Here is the problem this site poses. One edge of the patch is a strand whose backbone can pair with a partner strand. Beside it lies a helix face with greasy side chains, fringed by arginines. A binder has to satisfy the strand's polar backbone, cover the grease, and avoid putting the wrong charge near the arginines. The target is a SAM-dependent methyltransferase from Rhodococcus, one of the enzymes that transfer methyl groups from S-adenosylmethionine.

The target's sequence: MDAHEWDLRYREEVPAPGSAPDPDVVEFVTALPAGRALDLGCGAGRHALWLALHAWQVHAVDFSTSALAAAVRAASPLPRATRDRLTWVDADVTTVEYRPEYDLVLVCDLHLLPESRRGLLRRAAGALRPGGTLIARTETIREEETGTHGSPCTPEELADDVRDLVTIVASRPASVETPAGIAGTGPHQPRAGALLVAFRRSVGS

The binder is a 74-residue minibinder, and this is the starting sequence: MPAVINILLPDPESESGPHVLKVQILEDGRADIWVVSEDGNPKNDKKVATVDPVYEDGNLFFTYDGEDFKINLP

Computed backbone of the complex, before any changes:
Amino acid sequence: MDAHEWDLRYREEVPAPGSAPDPDVVEFVTALPAGRALDLGCGAGRHALWLALHAWQVHAVDFSTSALAAAVRAASPLPRATRDRLTWVDADVTTVEYRPEYDLVLVCDLHLLPESRRGLLRRAAGALRPGGTLIARTETIREEETGTHGSPCTPEELADDVRDLVTIVASRPASVETPAGIAGTGPHQPRAGALLVAFRRSVGS
Amino acid sequence: MPAVINILLPDPESESGPHVLKVQILEDGRADIWVVSEDGNPKNDKKVATVDPVYEDGNLFFTYDGEDFKINLP
């Protein structure tokens, strides 16, 4: 295990396979024509599966073999055409070189130290074709966990990581997901993270 | 130098639940094929073959256990 893995500080829990995609991701992606997507830190595949169901060609990257295996199993009942749109890559998202060919790059639910986060976001922006869209979201943090991680990343801090590379569409608190039928009881209520939506400028625009 | 890349894909013929294959791309371009353990412990993954894939147009092609595979690489 290299020194980079020492910088990762995040929850040990991975969302269950088949979890709904982030509502911010759905909102912004629904406005885009389907193309090639890169899901960096895909976990058990909640976004990658949703994208493939909506005709995207998806490369889904995560360093956890067990999370990816769960994602592969979750995809098994889907139509073959949907499964054929998914490639599951077991790799360190921060060290792989990506060609600038993606229409969409997602960096969701990763909790990294600021320097590592900046490096990853800049690499993600570099993977976009001109006119491609970056969506980044920091992890939703529960109230009882904030003391161990210091201050959460602000929307402005997230935007500053890539401002020179992209045109920013949105930089704001992420939408909060609340389980249906459960009103704000107990310490497991989610809290908003930061959301960034941006696109890589086209040449001559 | 290219990094080692591992690709996960289903084994579609399992009745006890889908087995998961891991295709480990080596530095010399060959690939090791592993069955990923059900218990999540990588020490229990089992290497079952080494293949010599063809690389074309960002895709990796190989035959394993009588089946042809095509993987679109990142």

The structures shown here are computed, and so is every claim about binding: all of it comes from a structure prediction model, none from a laboratory test.

In the starting model, the binder's first strand runs along the target strand holding Trp88, Val89 and Asp90. Binder Asn6 and Leu8 make the backbone pairings, to Asp90 and Trp88. The start is our first running best.

**Mutant 1: position 18**

Proline 18 to glutamate. This loop proline only grazes target Arg73. The mutant is predicted to be severely damaging, and the running best stays. The model no longer places residue 18 with any confidence. An acid near an arginine looks reasonable on charge, so the contacts don't explain this result.

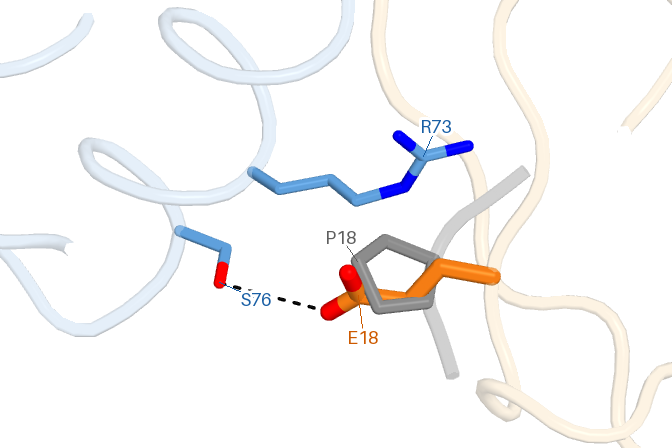
Proline 18 to glutamate on the binder, old side chain gray and new one orange, with target Arg73 and Ser76 in blue. Throughout, dashed lines are the polar contacts of just the one model drawn; the text follows the consensus of the predictions, so the two can differ.

**Mutant 2: positions 8 and 74**

Two substitutions together: leucine 8 to methionine and proline 74 to alanine. Leu8 covers target Leu68 and Ala69 while its backbone pairs with Trp88; Pro74, at the chain's end, rests on target His59 and Val89. By the model, this mutant is far less likely to bind, and it is dropped. Met8 keeps the pairing and Leu68 but trades Ala69 for Trp88 and Asp90. Ala74 is left with a backbone hydrogen bond to Arg36. The smaller alanine probably covers less surface, though the pair can't be separated.

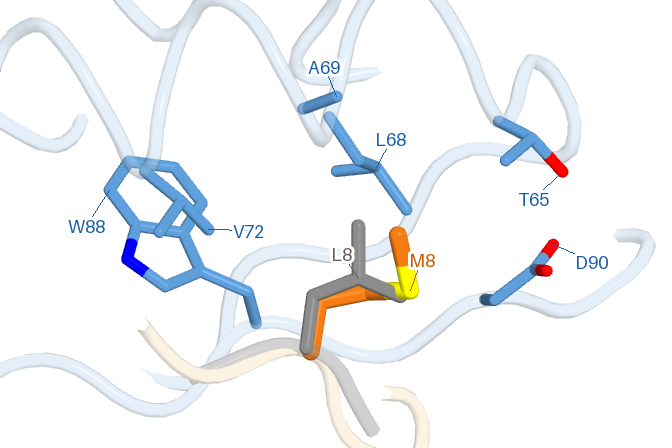
Leucine 8 to methionine on the binder, with target Thr65, Leu68, Ala69, Val72, Trp88 and Asp90.

**Mutant 3: positions 8 and 72**

Again a pair: leucine 8 to threonine and asparagine 72 to leucine. We have met Leu8. Asn72, on the last strand, hydrogen-bonds to target His59 through its side chain, and its backbone bonds to His59 and Thr87. The mutant is expected to be a much weaker binder, so we keep the running best. Neither new residue gets a trustworthy placement. A plausible reading is that polarity is misplaced twice, with a polar residue facing grease and a greasy one facing histidine, but we can't apportion the blame.

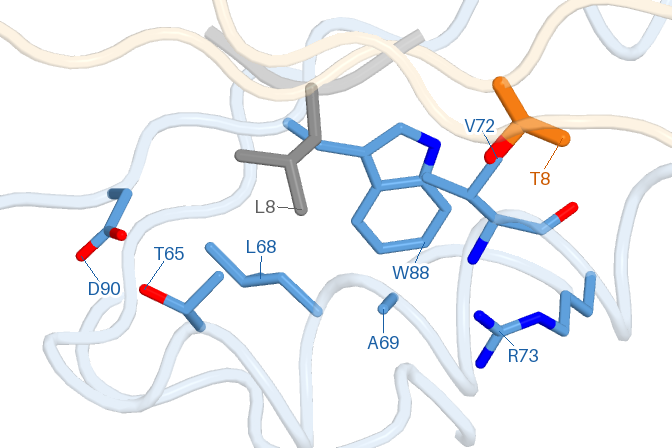
Leucine 8 to threonine, laid onto the earlier design's pose, with target Thr65, Leu68, Ala69, Val72, Arg73, Trp88 and Asp90.

**Mutant 4: positions 72 and 74**

Asparagine 72 to alanine comes with proline 74 to alanine. These are the side-chain bond to target His59 and the packing on His59 and Val89. The pair is predicted to bind far worse, and the running best stands. Ala72 keeps its backbone bonds to His59 and Thr87, while Ala74 makes only glancing contacts. Elsewhere, binder Asn6 and Ile7 lose their packing on Asp90 and Val89. Two trimmed side chains probably leave too little to hold this end, whichever matters more.

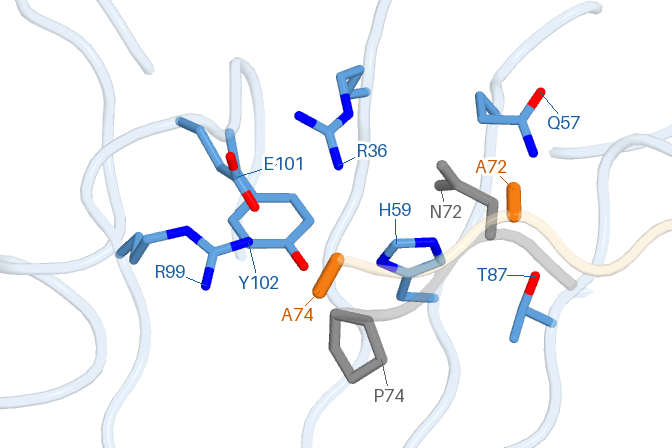
Asparagine 72 and proline 74, both to alanine, with target Arg36, Gln57, His59, Thr87, Arg99, Glu101 and Tyr102.

**Mutant 5: position 7**

Isoleucine 7 to valine. Ile7 lies on the first strand, against target Thr87 and Val89. This one is predicted to be tolerated, about level with the running best, and it isn't carried forward. Val7 still touches Thr87 but no longer Val89. The likely reason is that valine is only slightly smaller and just as greasy.

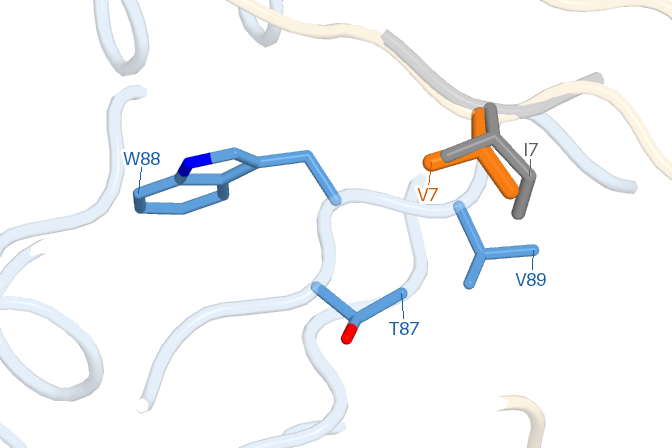
Isoleucine 7 to valine on the binder, with target Thr87, Trp88 and Val89.

**Mutant 6: position 20**

Valine 20 to lysine. Val20, on the second strand, nestles against target Ala69, Val72 and Arg73. The model expects binding to be badly impaired, and the substitution is discarded. Lys20 has no reliable position. Lysine probably suffers from bringing a positive charge towards Arg73, where there had been a greasy contact.

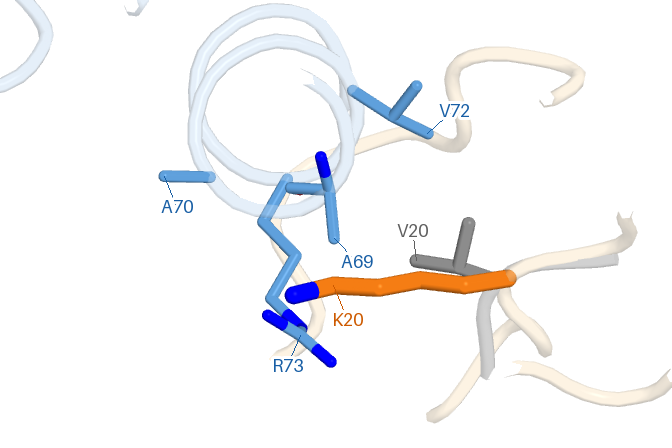
Valine 20 to lysine, laid onto the earlier design's pose, with target Ala69, Ala70, Val72 and Arg73.

**Mutant 7: position 8**

Back to position 8, now alone: leucine 8 to valine. The old side chain covers target Leu68 and Ala69. Predicted binding hardly moves, so this too is tolerated, and the running best keeps its leucine. Val8 holds on to Leu68 and the backbone pairing with Trp88, and gives up Ala69. Presumably a shorter greasy side chain still suits a greasy surface.

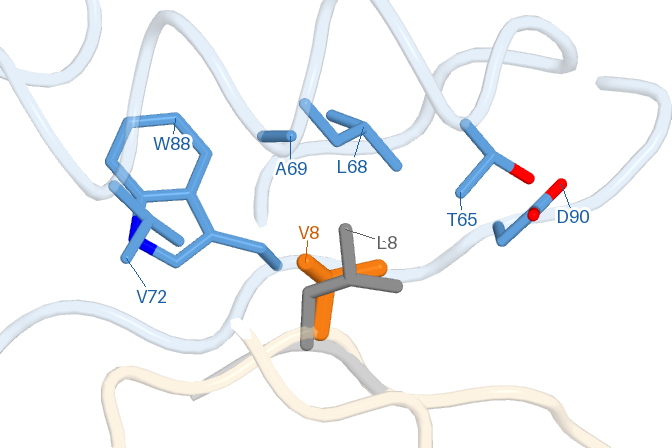
Leucine 8 to valine on the binder, with target Thr65, Leu68, Ala69, Val72, Trp88 and Asp90.

**Mutant 8: positions 7 and 36**

Isoleucine 7 to leucine, with valine 36 to tyrosine. Ile7 packs against target Thr87 and Val89; Val36, in a loop, just brushes Thr65 and Ala69. This mutant is predicted to be advantageous, and it becomes the running best with both substitutions. Leu7 keeps Val89 and lets go of Thr87. Tyr36 now packs properly on Thr65 and Ala69, and binder Leu8 also reaches Thr65. The larger aromatic ring likely covers more of the helix, though the two changes were never tested apart.

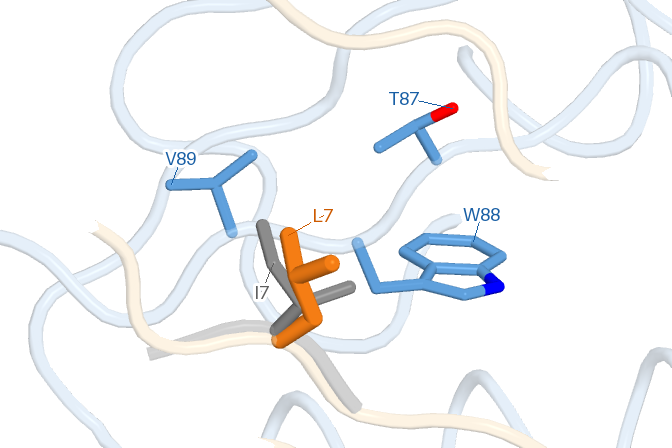
Isoleucine 7 to leucine on the binder, with target Thr87, Trp88 and Val89.

**Mutant 9: position 6**

Asparagine 6 to lysine. Asn6 pairs backbone to backbone with target Asp90 and packs on it. The mutant is predicted to be tolerated, neither better nor worse to speak of, and asparagine stays. Lys6 makes the same contacts. That may be why so little changes: the pairing doesn't depend on the side chain, and the opposite charge facing Asp90 brings no visible gain.

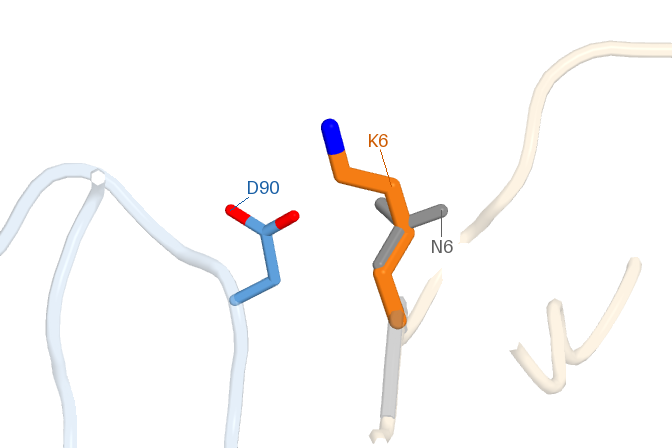
Asparagine 6 to lysine, with the old binder laid onto the new pose and target Asp90 drawn.

**Mutant 10: position 7**

Leucine 7 to serine. In the running best, Leu7 packs on target Val89. The model predicts worse binding, and leucine is retained. Ser7 gains a side-chain hydrogen bond to the backbone of Trp88, and binder Lys70 comes to rest on Asp84, but Leu8 loses Thr65. The new bond probably doesn't repay the lost greasy contact with Val89.

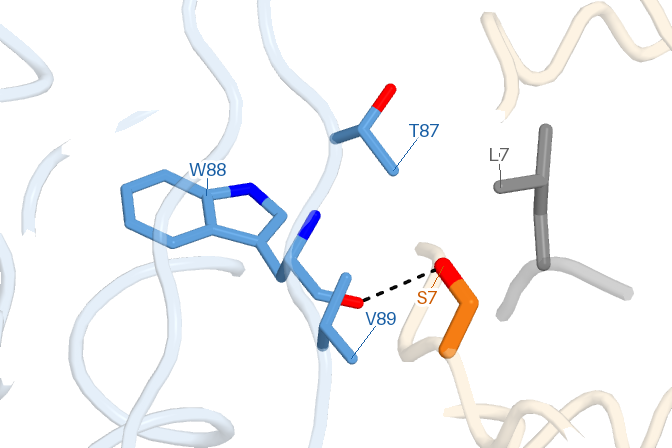
Leucine 7 to serine on the binder, with target Thr87, Trp88 and Val89.

**Mutant 11: position 10**

Proline 10 to tryptophan. Pro10, further along the first strand, packs on target Val72. The mutant is more likely to bind, by the model, and is now the running best. Trp10 keeps Val72 and adds Ser76, while binder Asn72 drops its backbone bond to His59. A broad aromatic side chain probably covers more of this helix than proline can.

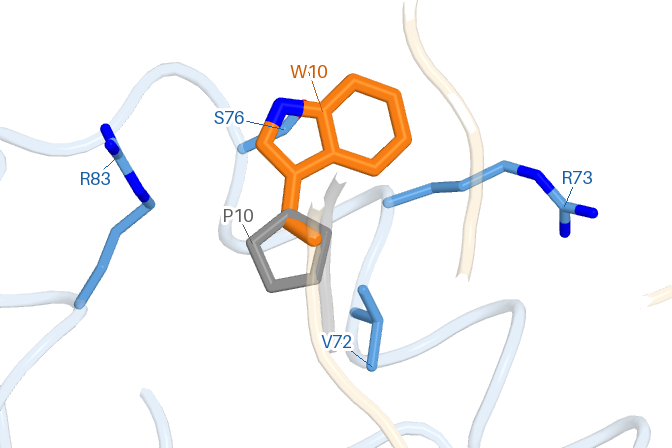
Proline 10 to tryptophan on the binder, with target Val72, Arg73, Ser76 and Arg83.

**Mutant 12: positions 10 and 72**

Tryptophan 10 to glutamate, together with asparagine 72 to glutamine. Trp10 covers target Val72 and Ser76. Asn72 now packs on Gln57, hydrogen-bonds to His59, and bonds to Thr87 through its backbone. The pair is predicted to be severely damaging and goes no further. Glu10 bonds to Ser76 but leaves Val72. Gln72 packs on His59 and bonds to it by backbone only, losing Gln57 and Thr87. Swapping an aromatic for a charge likely hurts beside Val72, but glutamine's share is unknown.

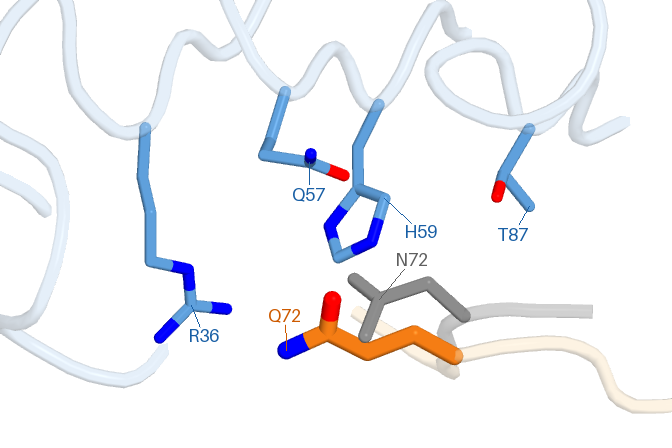
Asparagine 72 to glutamine on the binder, with target Arg36, Gln57, His59 and Thr87.

**Mutant 13: position 9**

Leucine 9 to phenylalanine. Leu9 barely reaches target Val72. The substitution is predicted to impair binding, and leucine remains. Phe9 touches Val72 just as lightly, so the contacts offer no explanation.

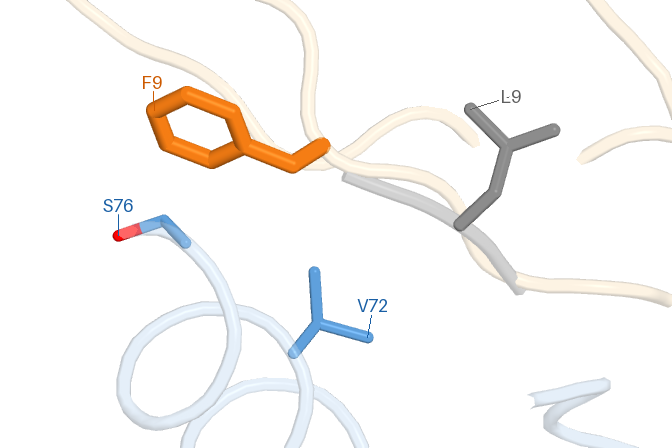
Leucine 9 to phenylalanine, with the old binder laid onto the new pose and target Val72 and Ser76 drawn.

**Mutant 14: position 8**

Leucine 8 to tyrosine. Leu8 now covers target Thr65, Leu68 and Ala69, with its backbone paired to Trp88. A weaker binder is expected, and the running best is unchanged. Tyr8 keeps the pairing, Thr65 and Leu68, but exchanges Ala69 for Asp90. Tyrosine is bulkier and more polar than leucine, which may suit this greasy spot less well.

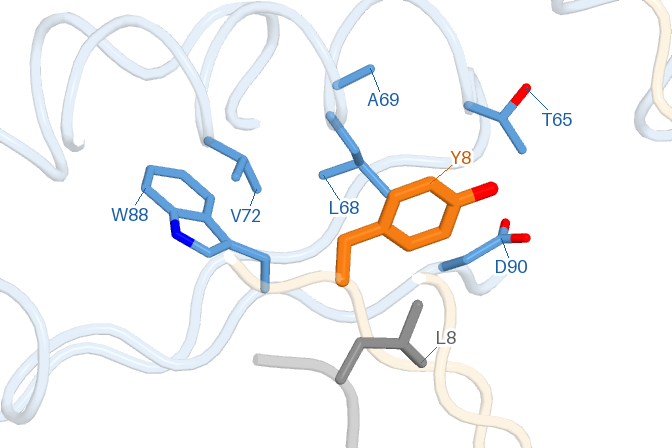
Leucine 8 to tyrosine on the binder, with target Thr65, Leu68, Ala69, Val72, Trp88 and Asp90.

**Mutant 15: positions 22 and 71**

Lysine 22 to asparagine and isoleucine 71 to threonine. Lys22 packs on target Thr65; Ile71 scarcely meets Thr87. Together they are predicted to bind far worse, and neither is kept. Thr71 gains a hydrogen bond to Thr87, but Asn22 finds no lasting partner, the whole pose shifts, and binder Glu38 loses its salt bridge with Arg73. Losing that charge pairing may contribute; which substitution starts the shift is unclear.

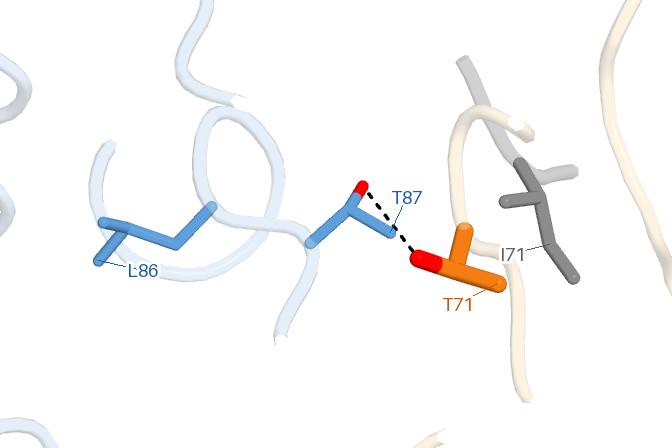
Isoleucine 71 to threonine on the binder, with target Leu86 and Thr87.

**Where the design ends up**

The overall best is the start with leucine 7, tyrosine 36 and tryptophan 10. It is predicted to bind far better than the start, in a pose the model holds with confidence.

The final sequence: MPAVINLLLWDPESESGPHVLKVQILEDGRADIWVYSEDGNPKNDKKVATVDPVYEDGNLFFTYDGEDFKINLP

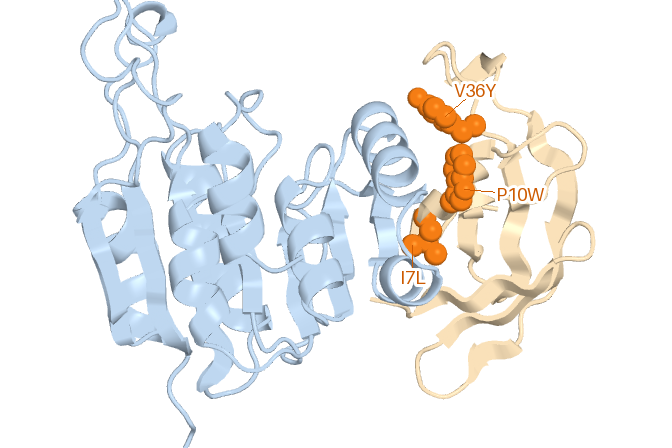
The whole final complex, target pale blue and binder pale orange, with the side chains that differ from the start as orange spheres.

**What this target wants**

The predictions favor a first strand that pairs with Trp88 and Asp90 through its backbone. Position 6 is forgiving, since asparagine and lysine do equally well. Positions 7 and 8 call for medium-sized aliphatic side chains: valine is tolerated at both, while serine at 7 and tyrosine at 8 are disfavored. Against the helix, position 10 favors tryptophan over proline, and position 20 wants valine, not lysine, near Arg73. Tyrosine at 36 looks helpful, though it arrived with leucine 7.

At the far end, the model favors keeping Asn72 by His59 and Pro74 over His59 and Val89; every change there came in a pair and scored far worse, so their separate weights are unknown. The same doubt covers Lys22 and Ile71. Glu38, paired with Arg73, seems worth preserving. What to avoid, then, is added positive charge near Arg73, polar side chains in place of grease at Val89, and trimming the last strand's end. And since proline 18 and leucine 9 resist change for reasons the contacts don't show, both are best left alone.